Designing a nanobody against an OmpR/PhoB-type domain

The site on this OmpR/PhoB-type domain-containing protein from the Microgenomates group posed a problem of mixed chemistry. Two helices and their neighboring loops presented greasy isoleucine side chains among acidic, basic and amide groups, so a binder had to cover hydrocarbon without stranding the polar atoms beside it. All structures and effects described here came from computation, not from experiment.

Target sequence: MDQQTLLTIGKRLKELEKLFNNLSIADINNQSKLRGKNKILLDHFENNKSKIINKDEIAEIIWDNPDVTDWAINQVISRFRKKLKKLGINPKRLETINNRGYMWN

Starting nanobody: QVQLQESGGGLVQAGGSLRLSCAASGTIANVRYSGWYRQAPGKQREWVAGILSRGRTNYADFVKGRFTISRDNAKNTVFLQMNSLKPEDTAVYYCNRLIIIGGEYYWPWGKGTQVTVSS

Residues are numbered sequentially along each chain, without an antibody numbering scheme. In the starting model, the binder's CDR2 faced target E57, E60 and D64, CDR1 reached target H44, I61 and I62, and CDR3 lay along target I40, D43, H44 and I61. Framework residues touched target N47, N48 and K51. Every mutation below was in the binder, and each variant was compared with the parent sequence, meaning the best design up to that point.

Introduced into the binder, R32->N + R54->H gave a predicted affinity that was severely compromised. In CDR1, R32 had hydrogen-bonded to the backbone of target I61 and I62 and rested against D64, while R54 in CDR2 had lain on target E60 and P66. The variant had no reliable bound pose. Removing two positive charges from an acidic surface was a plausible cause, though their effects could not be separated.

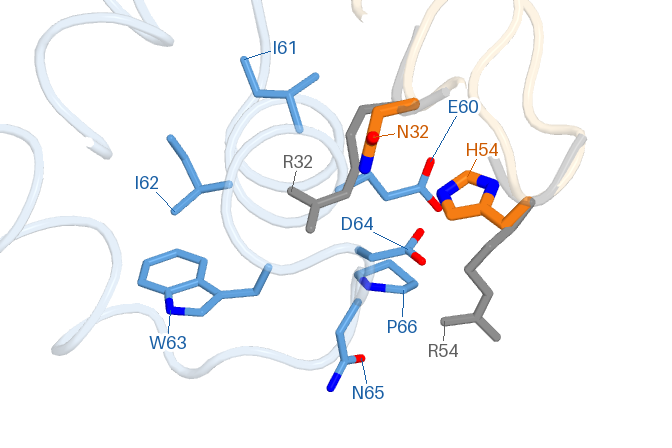
R32->N + R54->H overlaid on the parent's pose near target I61, I62, D64 and P66, with old side chains gray, new ones orange and target residues blue. In every panel, a dashed line is a polar contact in that particular model; the text follows the consensus of the predictions, so the two can differ.

The R32->Y + W107->D variant was predicted to bind the target far worse, and it could not be placed with confidence. Besides replacing R32, it exchanged a CDR3 ring that had covered target D43 and H44 for a carboxylate, which D43 might repel. Either mutation could have been responsible.

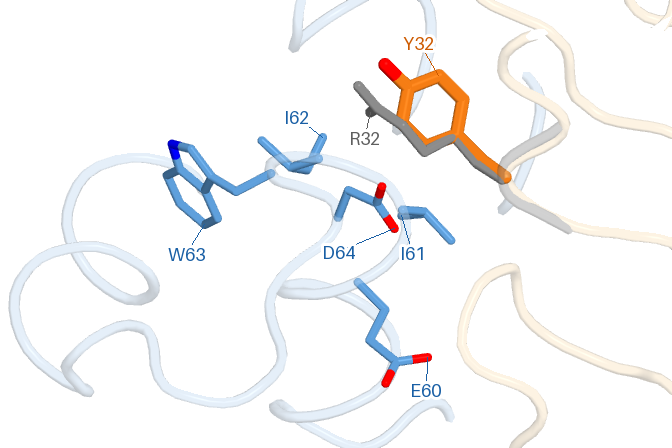
R32->Y overlaid on the parent's pose near target I61, I62 and D64.

Versus the parent sequence, the Y105->F variant was probably an equally good binder. This CDR3 tyrosine had touched target G36 and I40, and phenylalanine kept only the I40 contact. The hydroxyl and the contact with G36 thus appeared dispensable, but without a gain the mutation was not kept.

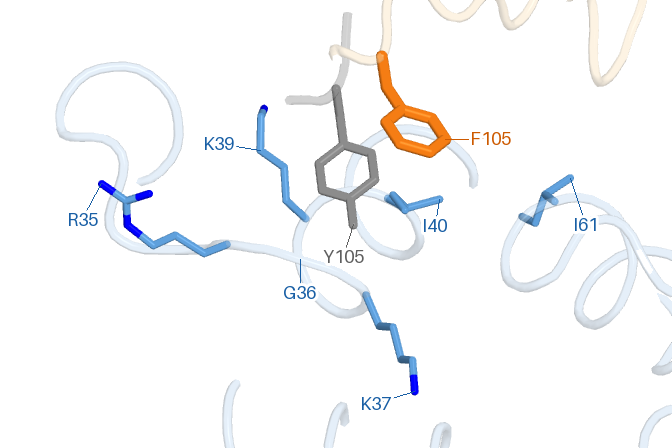
Y105->F beside target G36, K39 and I40.

When it came to R32->N + R56->Y, predicted binding got much worse, and no dependable complex emerged. R56 in CDR2 had only grazed target D56, E60 and P66, so the lost R32 hydrogen bonds were the more obvious suspect. However, even a lightly engaged arginine might have helped through its charge.

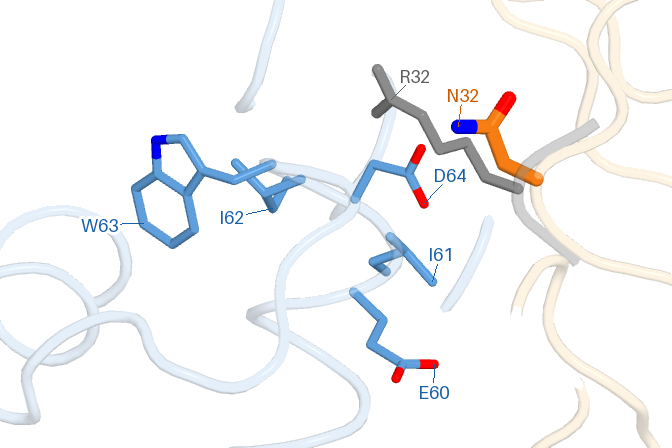
R32->N overlaid on the parent's pose near target E60, I61, I62 and D64.

With R54->W, the binder was expected to hold the target far less firmly. This single mutation was enough to leave the pose unresolved. Arginine had offered a flexible, positive chain to target E60 and P66, and a rigid, neutral indole apparently could not substitute for it.

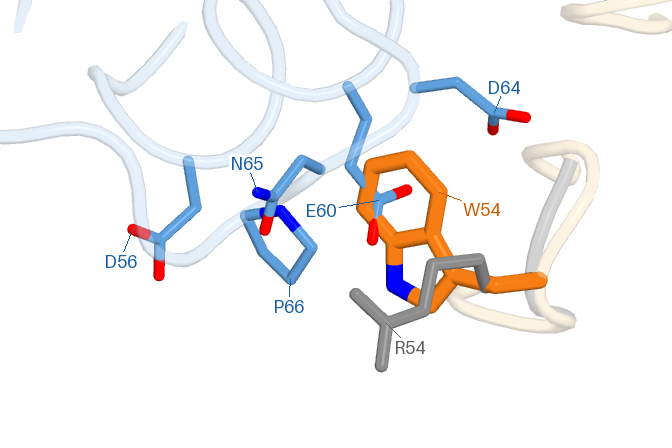
R54->W overlaid on the parent's pose near target E60, D64 and P66.

Introducing R54->I + Y105->A cut the predicted affinity sharply and gave no trustworthy pose. The variant lacked both the arginine beside target E60 and the ring over target G36 and I40. The tryptophan result cast suspicion on position 54, but alanine's share was unknown.

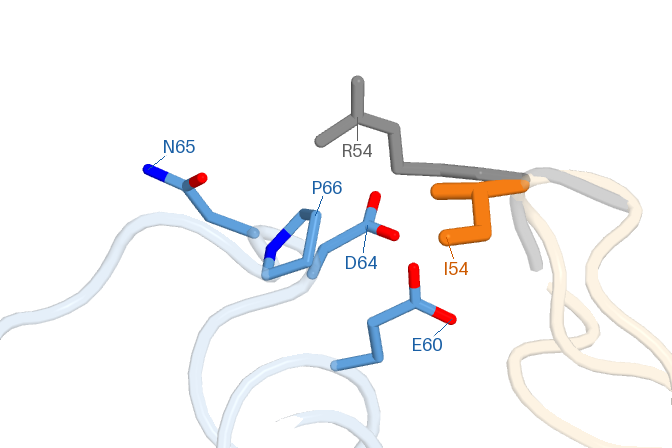
R54->I overlaid on the parent's pose near target E60, N65 and P66.

The R54->G + Y105->F variant was computed to bind much worse, again with an uncertain placement. Because Y105->F alone had been neutral, the glycine was the likely cause. It left no side chain to meet target E60 and P66, and may also have loosened CDR2.

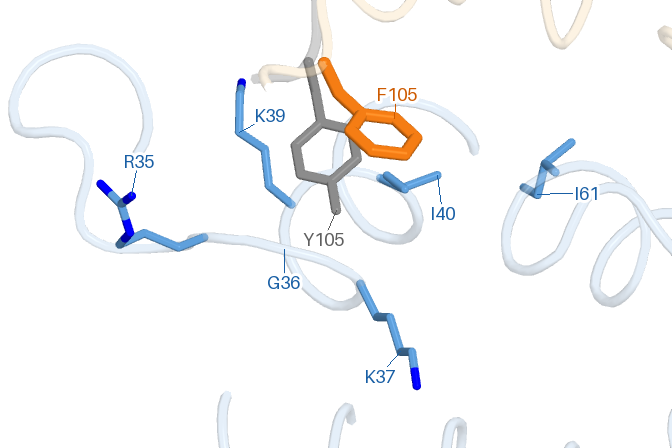
Y105->F overlaid on the parent's pose near target G36 and I40.

Compared with the parent sequence, the R32->E variant was probably a far weaker binder, and it yielded no convincing complex. Arginine can donate hydrogen bonds to backbone carbonyls such as those of target I61 and I62. Glutamate cannot, and it would also bring a like charge toward target D64.

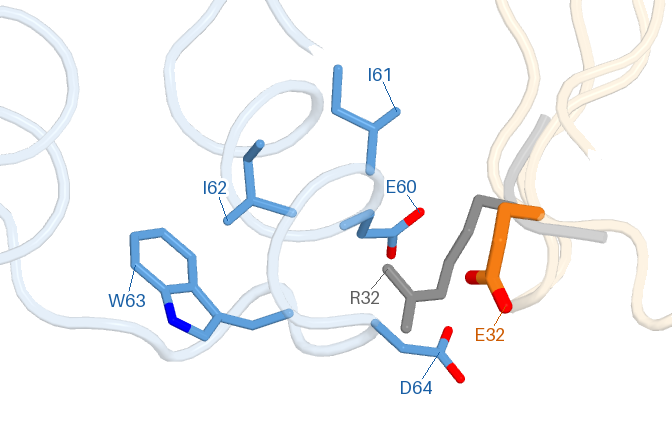
R32->E overlaid on the parent's pose near target I61, I62 and D64.

As for L52->K, modelled binding got much worse, and the pose became indeterminate. This CDR2 leucine had packed against target E57 and E60, which might have seemed natural partners for lysine. The result suggested instead that the position needed nonpolar bulk against the glutamates' carbon stems.

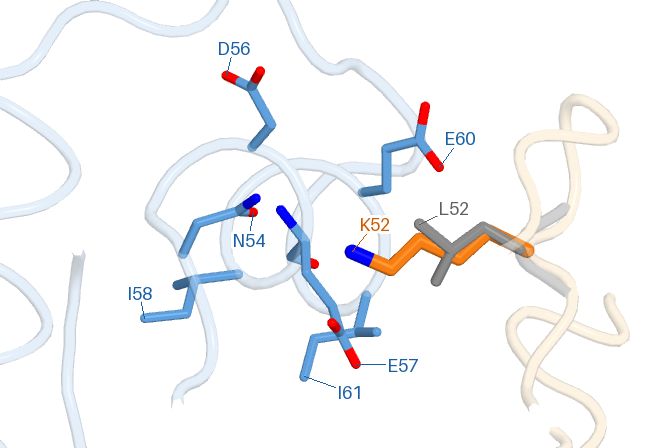
L52->K overlaid on the parent's pose near target E57, E60 and I61.

With L52->F + Y105->A, the binder was predicted to hold the target far more firmly. Phenylalanine lay against target E57 and E60 as leucine had, perhaps covering them more fully with its flat ring. Alanine gave up target G36 but still touched I40. Neither mutation was tested alone, so the gain belonged to the pair, and both entered the parent sequence.

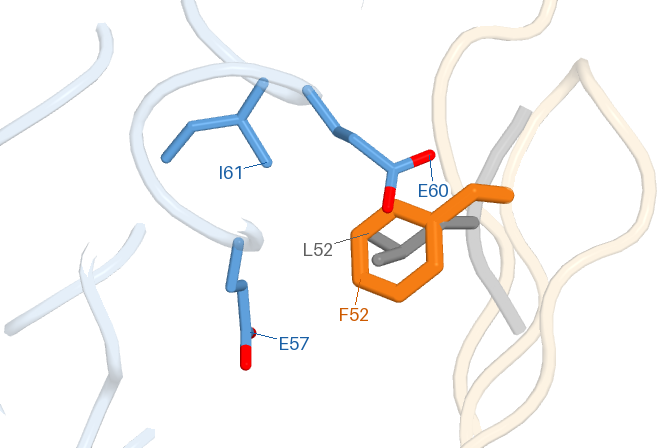
L52->F against target E57, E60 and I61.

Placed in this new parent, F52->Y gave a predicted affinity that was badly compromised. The tyrosine retained the contacts with target E57 and E60, touched I61 and added a hydrogen bond to E57, so the contacts did not explain the loss. Possibly the hydroxyl cost more to strip of water than its bond repaid, which would agree with the lysine result.

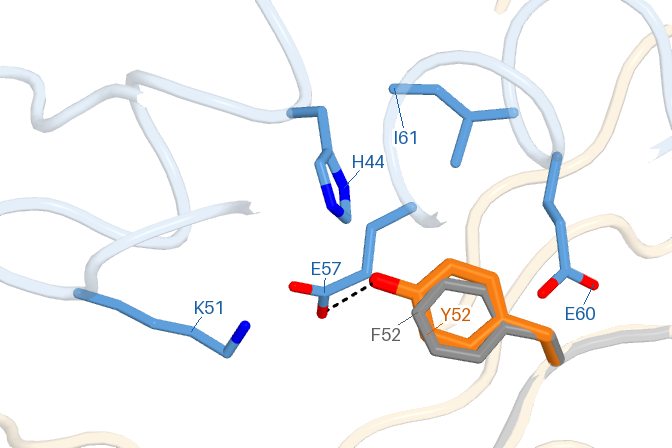
F52->Y near target E57, E60 and I61, with the previous binder overlaid on the variant's pose.

The S53->R variant was expected to bind the target about as well as its parent. In CDR2, serine's hydrogen bond to target D64 gave way to packing and a salt bridge with the same residue. One polar link seemed to have replaced another of similar worth, and serine stayed.

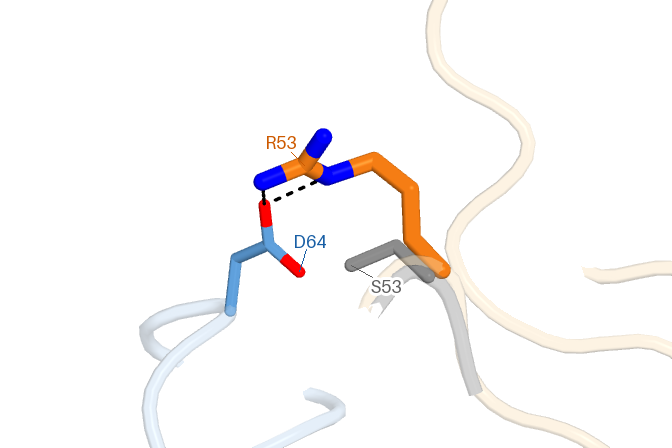
S53->R beside target D64.

Versus the parent sequence, the W107->Y variant was probably the stronger binder. In that parent, tryptophan had packed only against target D43. Tyrosine reached target D43, H44 and N47 and hydrogen-bonded to H44, while the binder's framework W109 gained a hydrogen bond to N47. The smaller ring seemed to fit this polar helix face better, and it was carried forward.

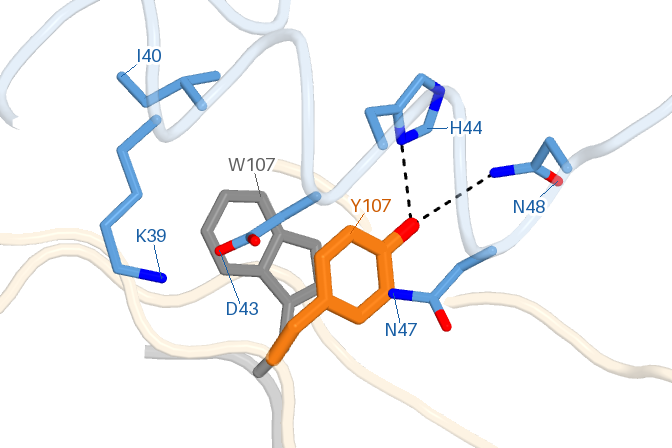
W107->Y against target D43, H44 and N47.

When it came to Y33->H + A105->E, predicted binding fell steeply. In CDR1, Y33 had rested on target H44, which histidine scarcely reached. Glutamate traded alanine's contact with target I40 for a salt bridge to K39, but pressed against the like-charged D43. The binder's E104 also lost its salt bridge to target R35. The damage could not be assigned to one mutation.

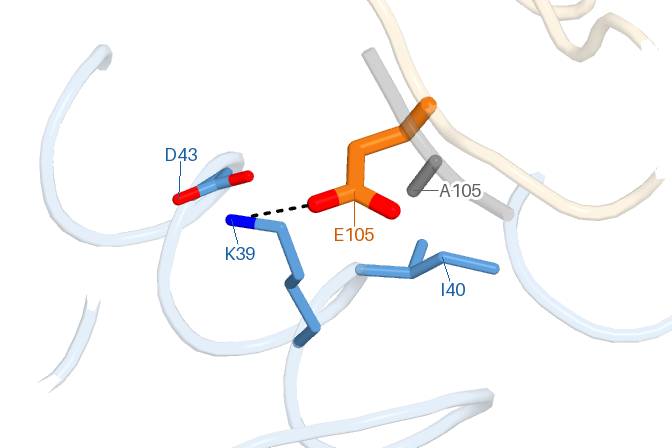
A105->E among target K39, I40 and D43.

With L98->S, the modelled binder held the target much less firmly. This CDR3 leucine had packed against target I61, whereas serine made no lasting contact, and the bond from binder W109 to target N47 disappeared. Uncovering a hydrophobic spot probably weakened the neighboring interface too.

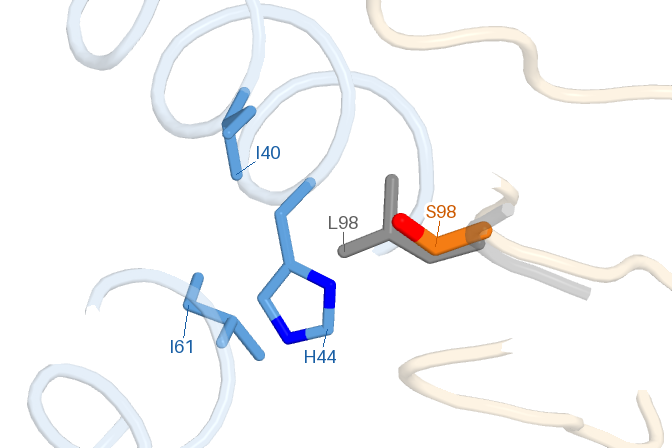
L98->S near target I40, H44 and I61.

Introduced alone, Y33->N gave a predicted affinity that was reduced. Asparagine merely brushed target H44 and I61, and a new hydrogen bond from the backbone of binder A105 to target K39 did not compensate. As with histidine, the shorter side chain seemed unable to cover H44.

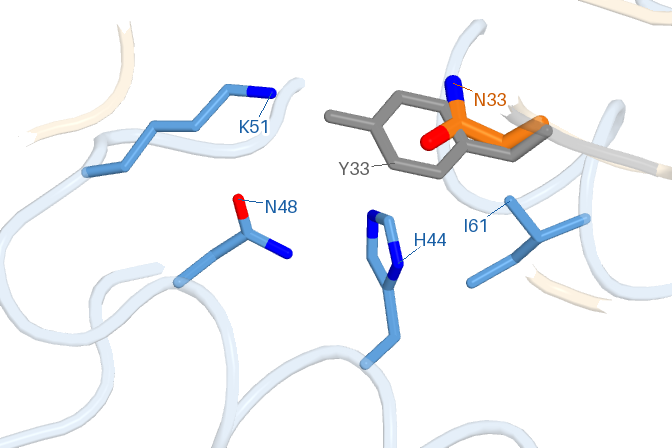
Y33->N near target H44, N48 and I61.

The L98->W variant was predicted to bind far worse and had no credible pose. Tryptophan was hydrophobic but probably too large for leucine's place against target I61. Together with the serine result, this suggested a tight size requirement.

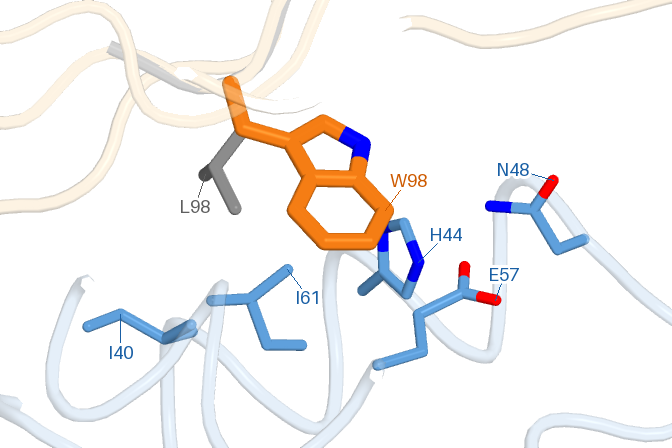
L98->W overlaid on the parent's pose near target I40, H44 and I61.

Against the parent sequence, the R32->I variant was probably much the weaker binder. Isoleucine touched target I61 and D64 but could not supply arginine's hydrogen bonds to the backbone, and binder I100 lost contact with target I40. Nonpolar packing appeared to be a poor substitute here.

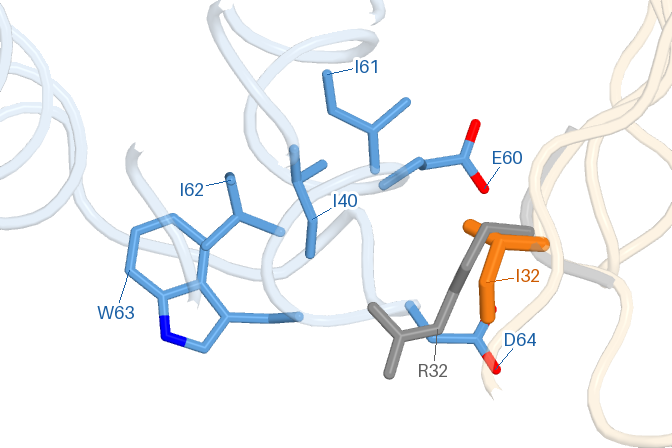
R32->I near target I61, I62 and D64.

As for R32->N on its own, predicted binding got worse. Asparagine kept a hydrogen bond to the backbone of target I61 but lost I62 and D64. Elsewhere, binder N96 bonded to target N47 and L98 touched target I40, while Y107 slipped off N47. The milder loss than with isoleucine suggested that a short donor could do part of arginine's job.

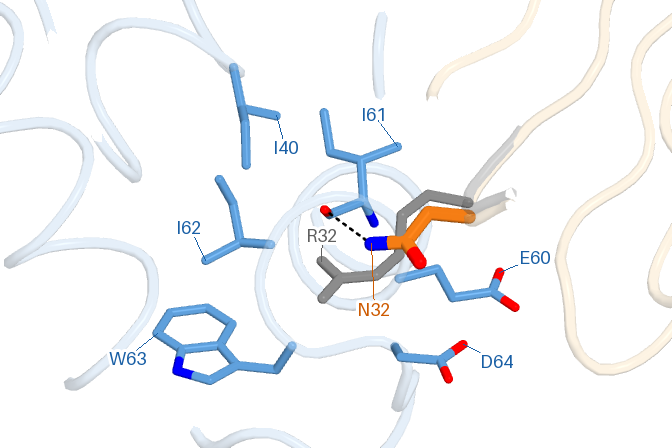
R32->N near target I61, I62 and D64.

The best design overall carried L52->F + Y105->A + W107->Y. It had a confidently modelled interface and was predicted to bind far better than the starting nanobody.

Final sequence: QVQLQESGGGLVQAGGSLRLSCAASGTIANVRYSGWYRQAPGKQREWVAGIFSRGRTNYADFVKGRFTISRDNAKNTVFLQMNSLKPEDTAVYYCNRLIIIGGEAYYPWGKGTQVTVSS

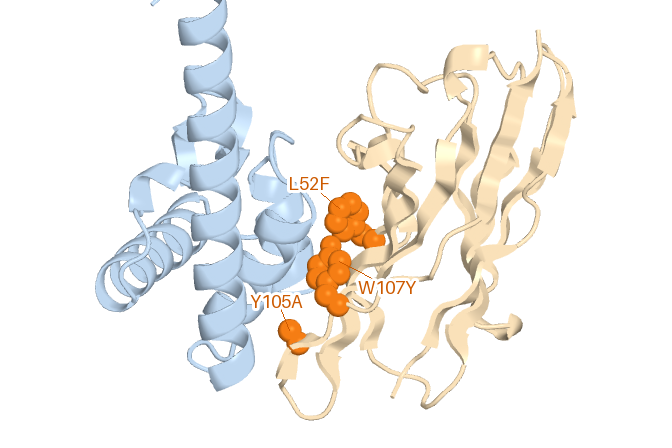
The whole final complex, with the target pale blue, the binder pale orange and side chains that differ from the start as orange spheres.

The predictions favored arginine at binder position 32, bonded to the backbone of target I61 and I62, and at 54, beside target P66 and the acidic loop. They favored phenylalanine at 52 over target E57, E60 and I61, and leucine at 98 against I61. Tyrosines suited positions 33 and 107, both meeting target H44. Position 53 accepted serine or arginine as a partner for target D64, and alanine sufficed at 105 against target I40 when paired with F52. The final model also held salt bridges from binder R56 and E104 to target E60 and R35, and hydrogen bonds from binder Y37, N58 and W109 to target N48, E57 and N47, though none was tested alone.

The predictions argued against replacing R32 or R54, putting a charge or hydroxyl at 52, shortening Y33, or making 98 much smaller or larger. Acidic residues near target D43 were also suspect, although they appeared only in double mutants. An added hydrogen bond or salt bridge did not by itself ensure better predicted binding.